# Reshaping an antibody interface against a bacterial antitoxin

The starting design is an antibody Fv that sits across a helix and neighbouring loops of its target, a bacterial antitoxin.

Target: MGTMEDRIIVNPKIMLGKPVIKGTRITVEVILEKLAAGFTKEEILLDYPRLTEKDVHAVLEYASKLVRKLEPPKYAQTPFAKISR

Starting design: VH: EVQLQESGPGLVKPGGSLSLSCAASGFTFSSYRMSWVRQTPERGLEWVAYITSKGLTRYAPSTVKGRFTVSRDNAKNTLYLQMNSLTSEDTAVYYCAATDAEKPHGFLYWGQGTLVTVSS VL: DIQMTQSPASLSASVGDRVTITCRASENIDNYLAWYQQKPGKSPKLLVYNADSLEEGVPSRFSGSGSGTDFSLTISSLQPEDFATYYCQHDYTSHITFGSGTKLEIK

Computed backbone of the complex, before any changes:
Amino acid sequence: MGTMEDRIIVNPKIMLGKPVIKGTRITVEVILEKLAAGFTKEEILLDYPRLTEKDVHAVLEYASKLVRKLEPPKYAQTPFAKISR
Amino acid sequence: EVQLQESGPGLVKPGGSLSLSCAASGFTFSSYRMSWVRQTPERGLEWVAYITSKGLTRYAPSTVKGRFTVSRDNAKNTLYLQMNSLTSEDTAVYYCAATDAEKPHGFLYWGQGTLVTVSS
Amino acid sequence: DIQMTQSPASLSASVGDRVTITCRASENIDNYLAWYQQKPGKSPKLLVYNADSLEEGVPSRFSGSGSGTDFSLTISSLQPEDFATYYCQHDYTSHITFGSGTKLEIK
């Protein structure tokens, strides 16, 4: 289950402090971008031969924890039309 | 103990086809990425193709473009290489090799190699 | 299309010598480099992965170093069983390539 902390490293000297998969310079961000573009976990593992299935799961768990800790914007709590997306 | 053993015919004429197999034992075959690597004295070691545990494949583009097909049968613990349209440049010792999908630290296990000769 | 250039192509040395073999990548491959040992008539054996990590069971006289484009394998005190051909290999991309090899011979 939760081995995300063991697999995701934040170090200011690596990729300017962006979260990376431990033992690599592959960012959490680039893996999320691939998933958002429709790549499957299996296709990512094919293209990143140094990654494991647990690494991809750790990326998703890391992102989930970040989203969970975000406080909703005050404007989203106020019912007014606002900024388009 | 871990064993990878290649098999297949040793001699084929130019333009011909050949199938290689690699029987695996002593490890959980379905958890390993499997590769074919070939070797000649002149060119050294050359990666040919790999296939993931889920059946996705990658090939060395200039060497095997459209001519080679890698496959696996996890129920039989066997890796295959189908080689078509062979030329003398394909003469080599062919190894199967294994990489743990959970610790992808290069080619950990190797077969003994099988010689493929493409000659008239 | 990452080329791996090894040097020297061959090397003669005596038991007890310190030996260093180099490998240069045509592009930055971070630390995605492995070293293999191959004895005549045998298949390759993984020695080092991630540029500087020893595979289990490999003697501590072997060490790897480097990152980016320049890498080396050092044998601190050569033993009779170390005379072999050594190859570097990258897996920075899914197009895996090997160096041309360095043959280490007894002087």

Residues are numbered sequentially along each chain, not by an antibody scheme. All structures and binding outcomes here come from computation, and none has been measured.

Heavy-chain CDR-H2 covers target Glu42, Glu43, Leu46 and Asp47 on the helix, while heavy-chain Arg33 hydrogen-bonds to the backbone of target Pro49. Heavy-chain Pro104 and light-chain Tyr32, Asn50 and Asp91 surround target Arg50, and light-chain Asp30 pairs with target Arg25. Each mutant is built from the best design so far, called the parent, and compared with it.

## The target's arginines and the loops around them

The first mutant has alanine in place of light-chain Tyr32, which packs against target Thr24 and Arg50. The change is flagged as a large predicted gain in affinity, and this mutant becomes the parent. Ala32 still touches Arg50, which gains a hydrogen bond from light-chain Asn31 and loses one to the backbone of heavy-chain Pro104. Removing the ring probably lets CDR-L1 settle more comfortably around the arginine.

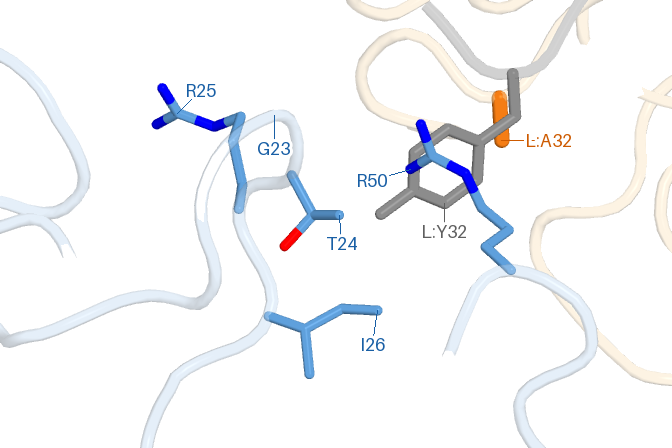
Alanine in place of light-chain Tyr32 near target Thr24 and Arg50, with the old side chain gray, the new one orange and target residues blue. The close-ups each come from a single predicted structure, whose polar contacts are dashed; the text goes by what most predictions agree on, which may be fewer bonds.

Next, tyrosine replaces heavy-chain Thr57, which grazes target Leu46, and asparagine replaces light-chain Asp30, the salt-bridge partner of target Arg25. With these changes, the modelled association seems to deteriorate sharply. No reliable pose emerges. Neutralizing the aspartate would remove a charge pair, but the bulky tyrosine could also be responsible.

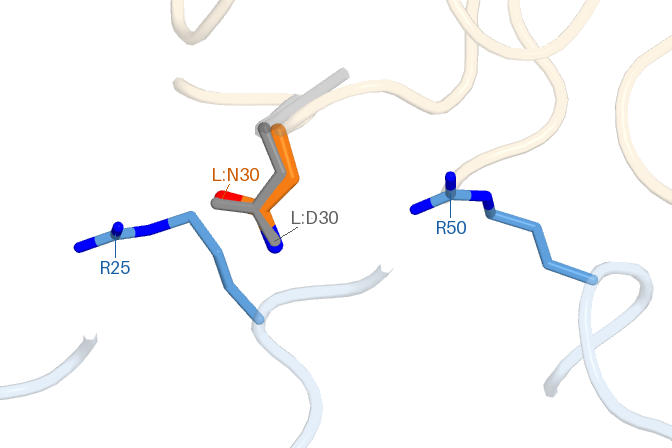
Asparagine in place of light-chain Asp30, overlaid on the parent's pose beside target Arg25 and Arg50.

Isoleucine then goes in place of light-chain Ala32, which rests against target Arg50. If this change is engineered in, the target is expected to find the antibody a far looser partner. The mutant cannot be placed with confidence. Since alanine outperforms both tyrosine and isoleucine, the site appears to have little room to spare.

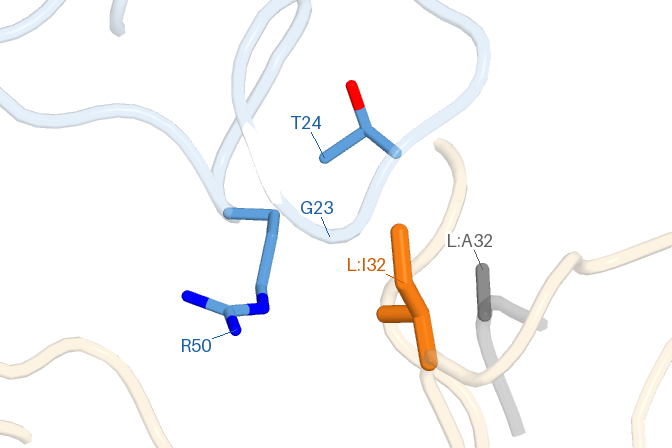
Isoleucine in place of light-chain Ala32, with target Gly23, Thr24 and Arg50.

Leucine replaces heavy-chain Pro104, which lies against target Arg50 and Thr52, and glutamate replaces light-chain Asn31, which hydrogen-bonds to Arg50. Built from the parent, this variant is predicted to be much the weaker binder. Its position on the target is uncertain. Losing proline may loosen CDR-H3, and glutamate, despite its complementary charge, may be too long for the space asparagine occupies.

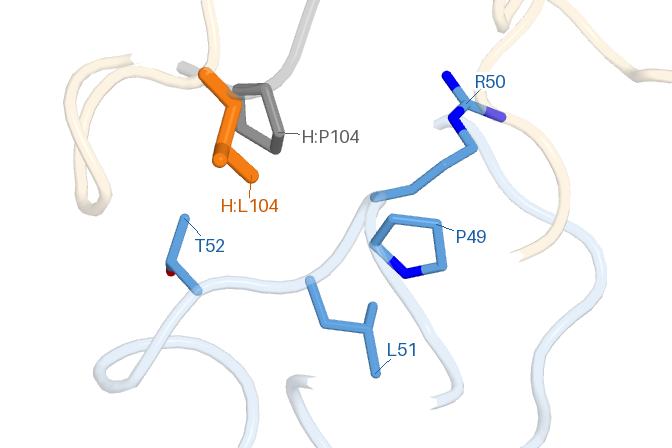
Leucine in place of heavy-chain Pro104, with target Pro49, Arg50, Leu51 and Thr52.

## The heavy chain along the helix and adjoining loop

Isoleucine takes the place of heavy-chain Tyr50, which packs on target Leu46 and hydrogen-bonds to its backbone. After this change, the antibody is predicted to hold on more loosely than the parent does. Ile50 still meets Leu46, but the hydrogen bond is gone and heavy-chain Arg33 no longer packs on target Pro49. Hydrophobic contact alone seems a poor substitute for a ring with a hydroxyl at its tip.

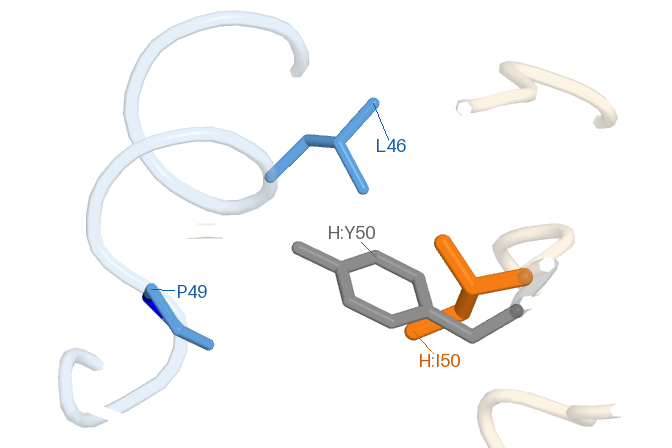
Isoleucine in place of heavy-chain Tyr50, with target Leu46 and Pro49.

Another mutant has valine in place of heavy-chain Thr57, at the fringe of target Leu46, and serine in place of heavy-chain Ala101, which brushes target Leu51 and Thr52. The pair is flagged as a predicted affinity gain, and both changes carry forward. Neither new residue makes more than glancing contact, but heavy-chain Tyr50 now packs on target Pro49, and light-chain Asp91 is modelled in a salt bridge with target Arg50. The benefit may be indirect, through loop positioning, and cannot be assigned to either change.

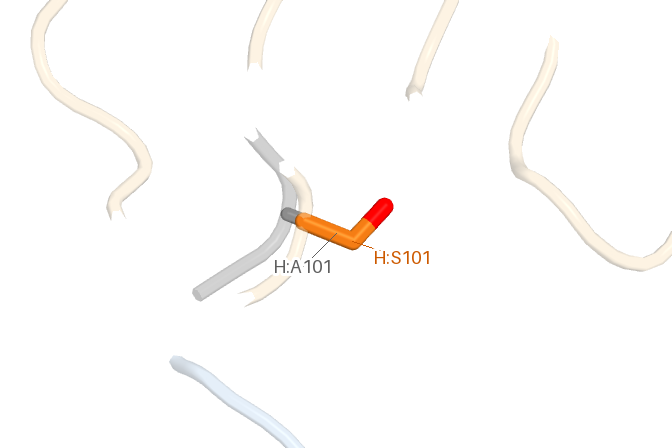
Serine in place of heavy-chain Ala101, with no target residue near enough to be drawn.

## CDR-L3 and the edges of the interface

Tryptophan replaces light-chain Asn28, which has no lasting target contact, and valine replaces light-chain Thr93, which skims target Pro49. With this pair, the computed association seems to worsen greatly. The antibody adopts a different pose, with Trp28 against target Leu16 and Lys18, and Val93 against target Glu33 and Lys34, hydrogen-bonding to the latter's backbone. The added hydrophobic surface may favor another patch, but these new contacts do not amount to a better interface.

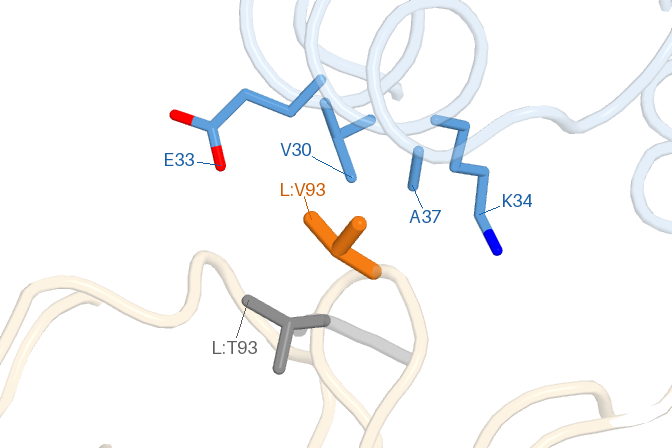
Valine in place of light-chain Thr93 near target Glu33 and Lys34, with the parent overlaid on the mutant's pose.

Leucine goes in place of light-chain Tyr92, in faint contact with target Arg50, and glycine in place of light-chain Ser94, which packs on target Asp47. If both are introduced, the target should find the antibody a looser partner, according to the prediction. Leu92 only grazes target Tyr48, Pro49 and Arg50. Gly94 makes a backbone-to-backbone hydrogen bond with Asp47, and light-chain Asn31 gains one to the backbone of target Gly23. These contacts do not explain the loss, though glycine might make the loop too flexible.

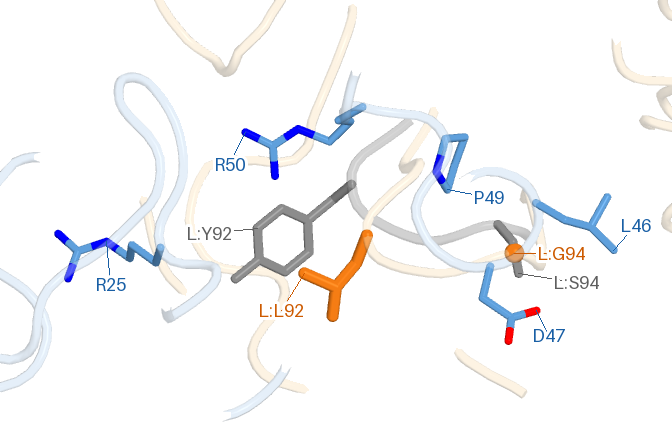
Glycine and leucine in place of light-chain Ser94 and Tyr92, with target Asp47, Pro49 and Arg50.

Asparagine then replaces heavy-chain Leu56, which spans target Glu42, Glu43 and Leu46, while isoleucine replaces light-chain Thr93 at the edge of target Pro49. This variant is computed to bind far more weakly than its parent. No dependable pose is found. A short polar side chain would cover the helix's exposed leucine poorly, although the change at position 93 may matter as well.

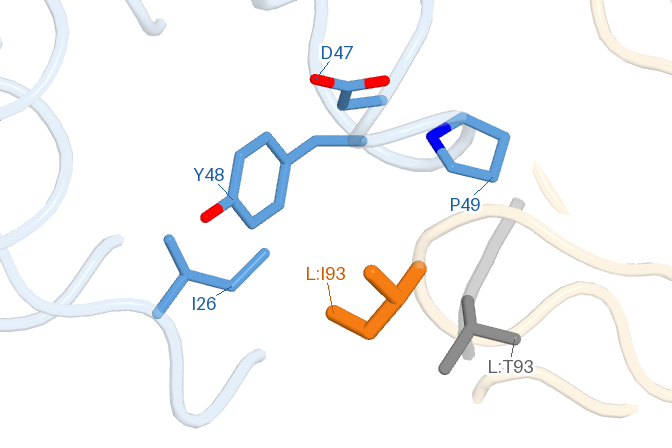
Isoleucine in place of light-chain Thr93, overlaid on the parent's pose near target Asp47, Tyr48 and Pro49.

## The light chain facing target Arg25 and Arg50

Aspartate takes the place of light-chain Asn28, still without a steady contact, and histidine that of light-chain Tyr92, on the margin of target Arg50. After these changes, the antibody is expected to hold on more tightly, and it becomes the new parent.

Asp28 forms a salt bridge with target Arg25, while His92 makes no persistent contact. Light-chain Asp30 gains a hydrogen bond to the Arg25 backbone and a salt bridge with Arg50, as light-chain Asp91 loses its own. Light-chain Asn31 also reaches the backbone of target Gly23. Extra negative charge beside the arginines is a plausible explanation, but histidine's share is not separated out.

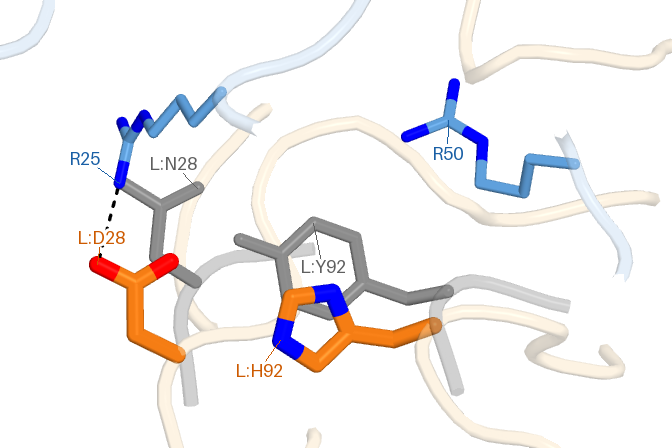
Aspartate and histidine in place of light-chain Asn28 and Tyr92, with target Arg25 and Arg50.

Methionine replaces heavy-chain Glu102, which lightly brushes target Thr52, and glutamate replaces light-chain Asp91, which packs on target Arg50. The combination is flagged as a large predicted affinity loss. The pose is no longer well defined. Glutamate keeps the charge, but its extra carbon may crowd the arginine; methionine could instead be disturbing CDR-H3.

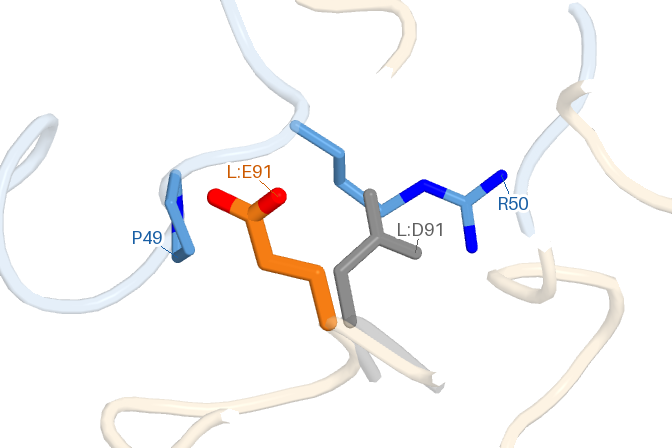
Glutamate in place of light-chain Asp91, with target Pro49 and Arg50.

## Where the two chains meet, from target Leu46 to Arg50

Arginine goes in place of heavy-chain Tyr50, which hydrogen-bonds to the target Leu46 backbone and packs on Leu46 and Pro49. Phenylalanine also replaces light-chain Asp91, beside target Arg50. With both, the modelled association seems to deteriorate.

The new heavy-chain arginine hardly meets Leu46 or Pro49, and Phe91 packs on Pro49 instead of target Arg50. Heavy-chain Arg33 gives up its Pro49 packing and gains a hydrogen bond to the target Leu51 backbone. Heavy-chain Lys54 pairs with target Glu42 but nears the like charge of target Lys41. The rearrangement apparently fails to repay the lost central contacts.

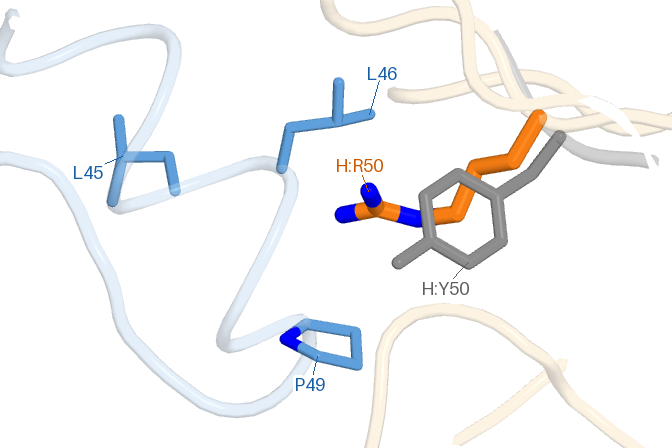
Arginine in place of heavy-chain Tyr50, with target Leu45, Leu46 and Pro49.

Asparagine alone then replaces heavy-chain Tyr50, with its same contacts to target Leu46 and Pro49. If this change is made, the target is predicted to find a much looser partner. No credible pose results. Asparagine can donate a hydrogen bond, but it probably lacks both the reach and the packing surface of tyrosine.

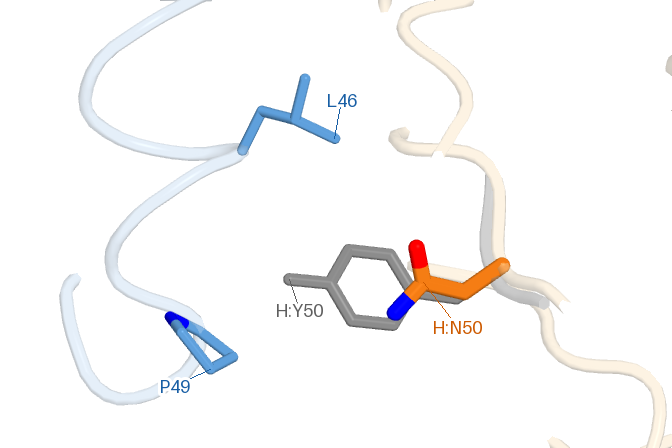
Asparagine in place of heavy-chain Tyr50, overlaid on the parent's pose beside target Leu46 and Pro49.

Lysine replaces heavy-chain Arg58, which lies on target Leu46 and forms a salt bridge with target Asp47, and glutamine replaces light-chain Asp91 next to target Arg50. Against the parent, this variant is expected to be by far the weaker binder. Its placement is unresolved. Lysine keeps the charge without arginine's flat, multi-donor tip, while glutamine is longer than aspartate and neutral; either could hurt.

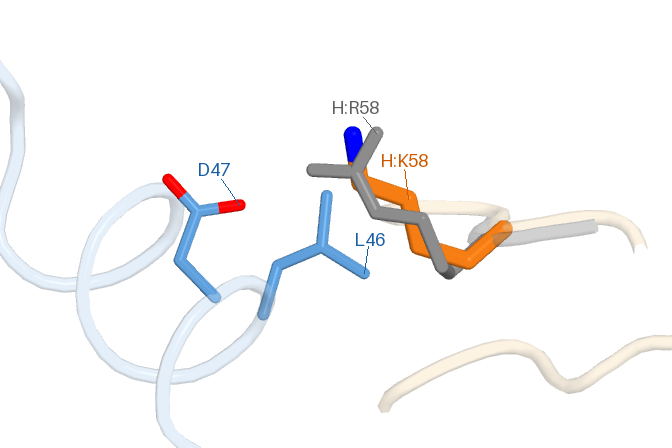
Lysine in place of heavy-chain Arg58, overlaid on the parent's pose beside target Leu46 and Asp47.

## CDR-H2 and CDR-L1

Isoleucine takes the place of heavy-chain Val57, on the edge of target Leu46, and glutamine that of light-chain Asp28, which pairs with target Arg25. After these changes, the computed hold is much looser than the parent's. The pose shifts, leaving Ile57 without steady contact and Gln28 just brushing target Lys18. Light-chain Asp30 also loses its bonds to the Arg25 backbone and to target Arg50. This suggests that Asp28 helps anchor CDR-L1, though isoleucine may contribute to the shift.

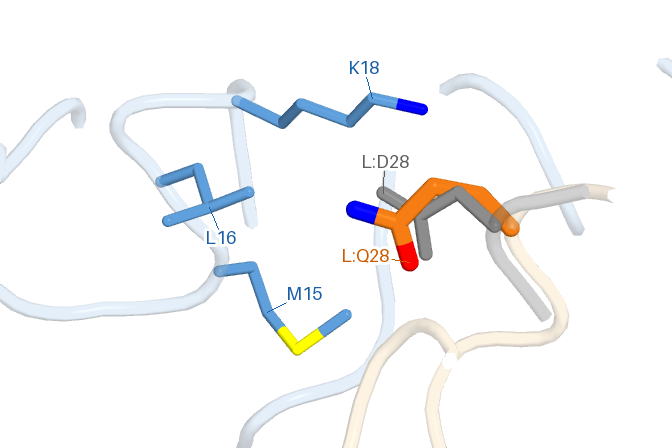
Glutamine in place of light-chain Asp28 near target Met15, Leu16 and Lys18, with the parent overlaid on the mutant's pose.

Alanine replaces heavy-chain Leu56, which covers target Glu42, Glu43 and Leu46, and phenylalanine replaces light-chain Ala32, against target Arg50. The pair is flagged as a large predicted drop in affinity, so the parent stays.

Ala56 reaches only Leu46, which loses contact with heavy-chain Thr52. Phe32 packs on target Thr24, Ile26 and Arg50, and light-chain Asp30 also meets Thr24. Arg50 regains its bonds to heavy-chain Pro104 and light-chain Asp91 but loses those to light-chain Asp30 and Asn31, much as in the starting design. Both the restored ring and the thinner cover on the helix are plausible causes.

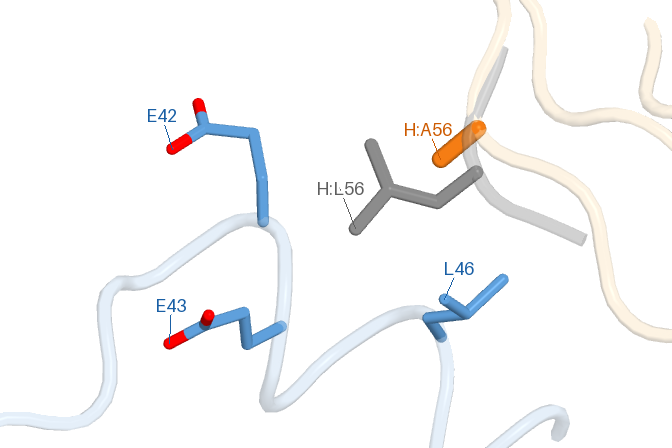
Alanine in place of heavy-chain Leu56, with target Glu42, Glu43 and Leu46.

## The assembled interface

The best design carries heavy-chain Val57 and Ser101 with light-chain Asp28, Ala32 and His92. It is predicted to bind far better than the starting design, with a confidently modelled interface.

Final design: VH: EVQLQESGPGLVKPGGSLSLSCAASGFTFSSYRMSWVRQTPERGLEWVAYITSKGLVRYAPSTVKGRFTVSRDNAKNTLYLQMNSLTSEDTAVYYCAATDSEKPHGFLYWGQGTLVTVSS VL: DIQMTQSPASLSASVGDRVTITCRASEDIDNALAWYQQKPGKSPKLLVYNADSLEEGVPSRFSGSGSGTDFSLTISSLQPEDFATYYCQHDHTSHITFGSGTKLEIK

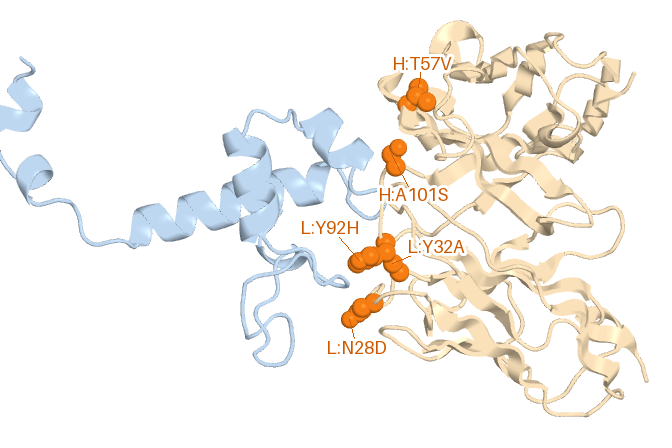
The final complex, with the target pale blue, the antibody pale orange and side chains that differ from the start as orange spheres.

## What this target wants

On the helix, the predictions favor covering target Leu46 with side chains that also engage its surroundings. Heavy-chain Tyr50 is the clearest case, combining packing with a backbone hydrogen bond. Heavy-chain Leu56 supplies hydrophobic bulk and Arg58 pairs with target Asp47, although both were changed only alongside other residues. Heavy-chain Arg33 and Pro104 hold the adjoining loop.

Around target Arg25 and Arg50, the predictions favor short acidic or polar side chains: light-chain Asp28, Asp30, Asn31, Asn50 and Asp91, with a small alanine at light-chain position 32. They argue against bulk at that position and against giving up heavy-chain Tyr50. More tentatively, since those changes came in pairs, they disfavor lengthening or neutralizing the aspartates, shrinking heavy-chain Leu56, and adding hydrophobic residues at light-chain positions 28 and 93.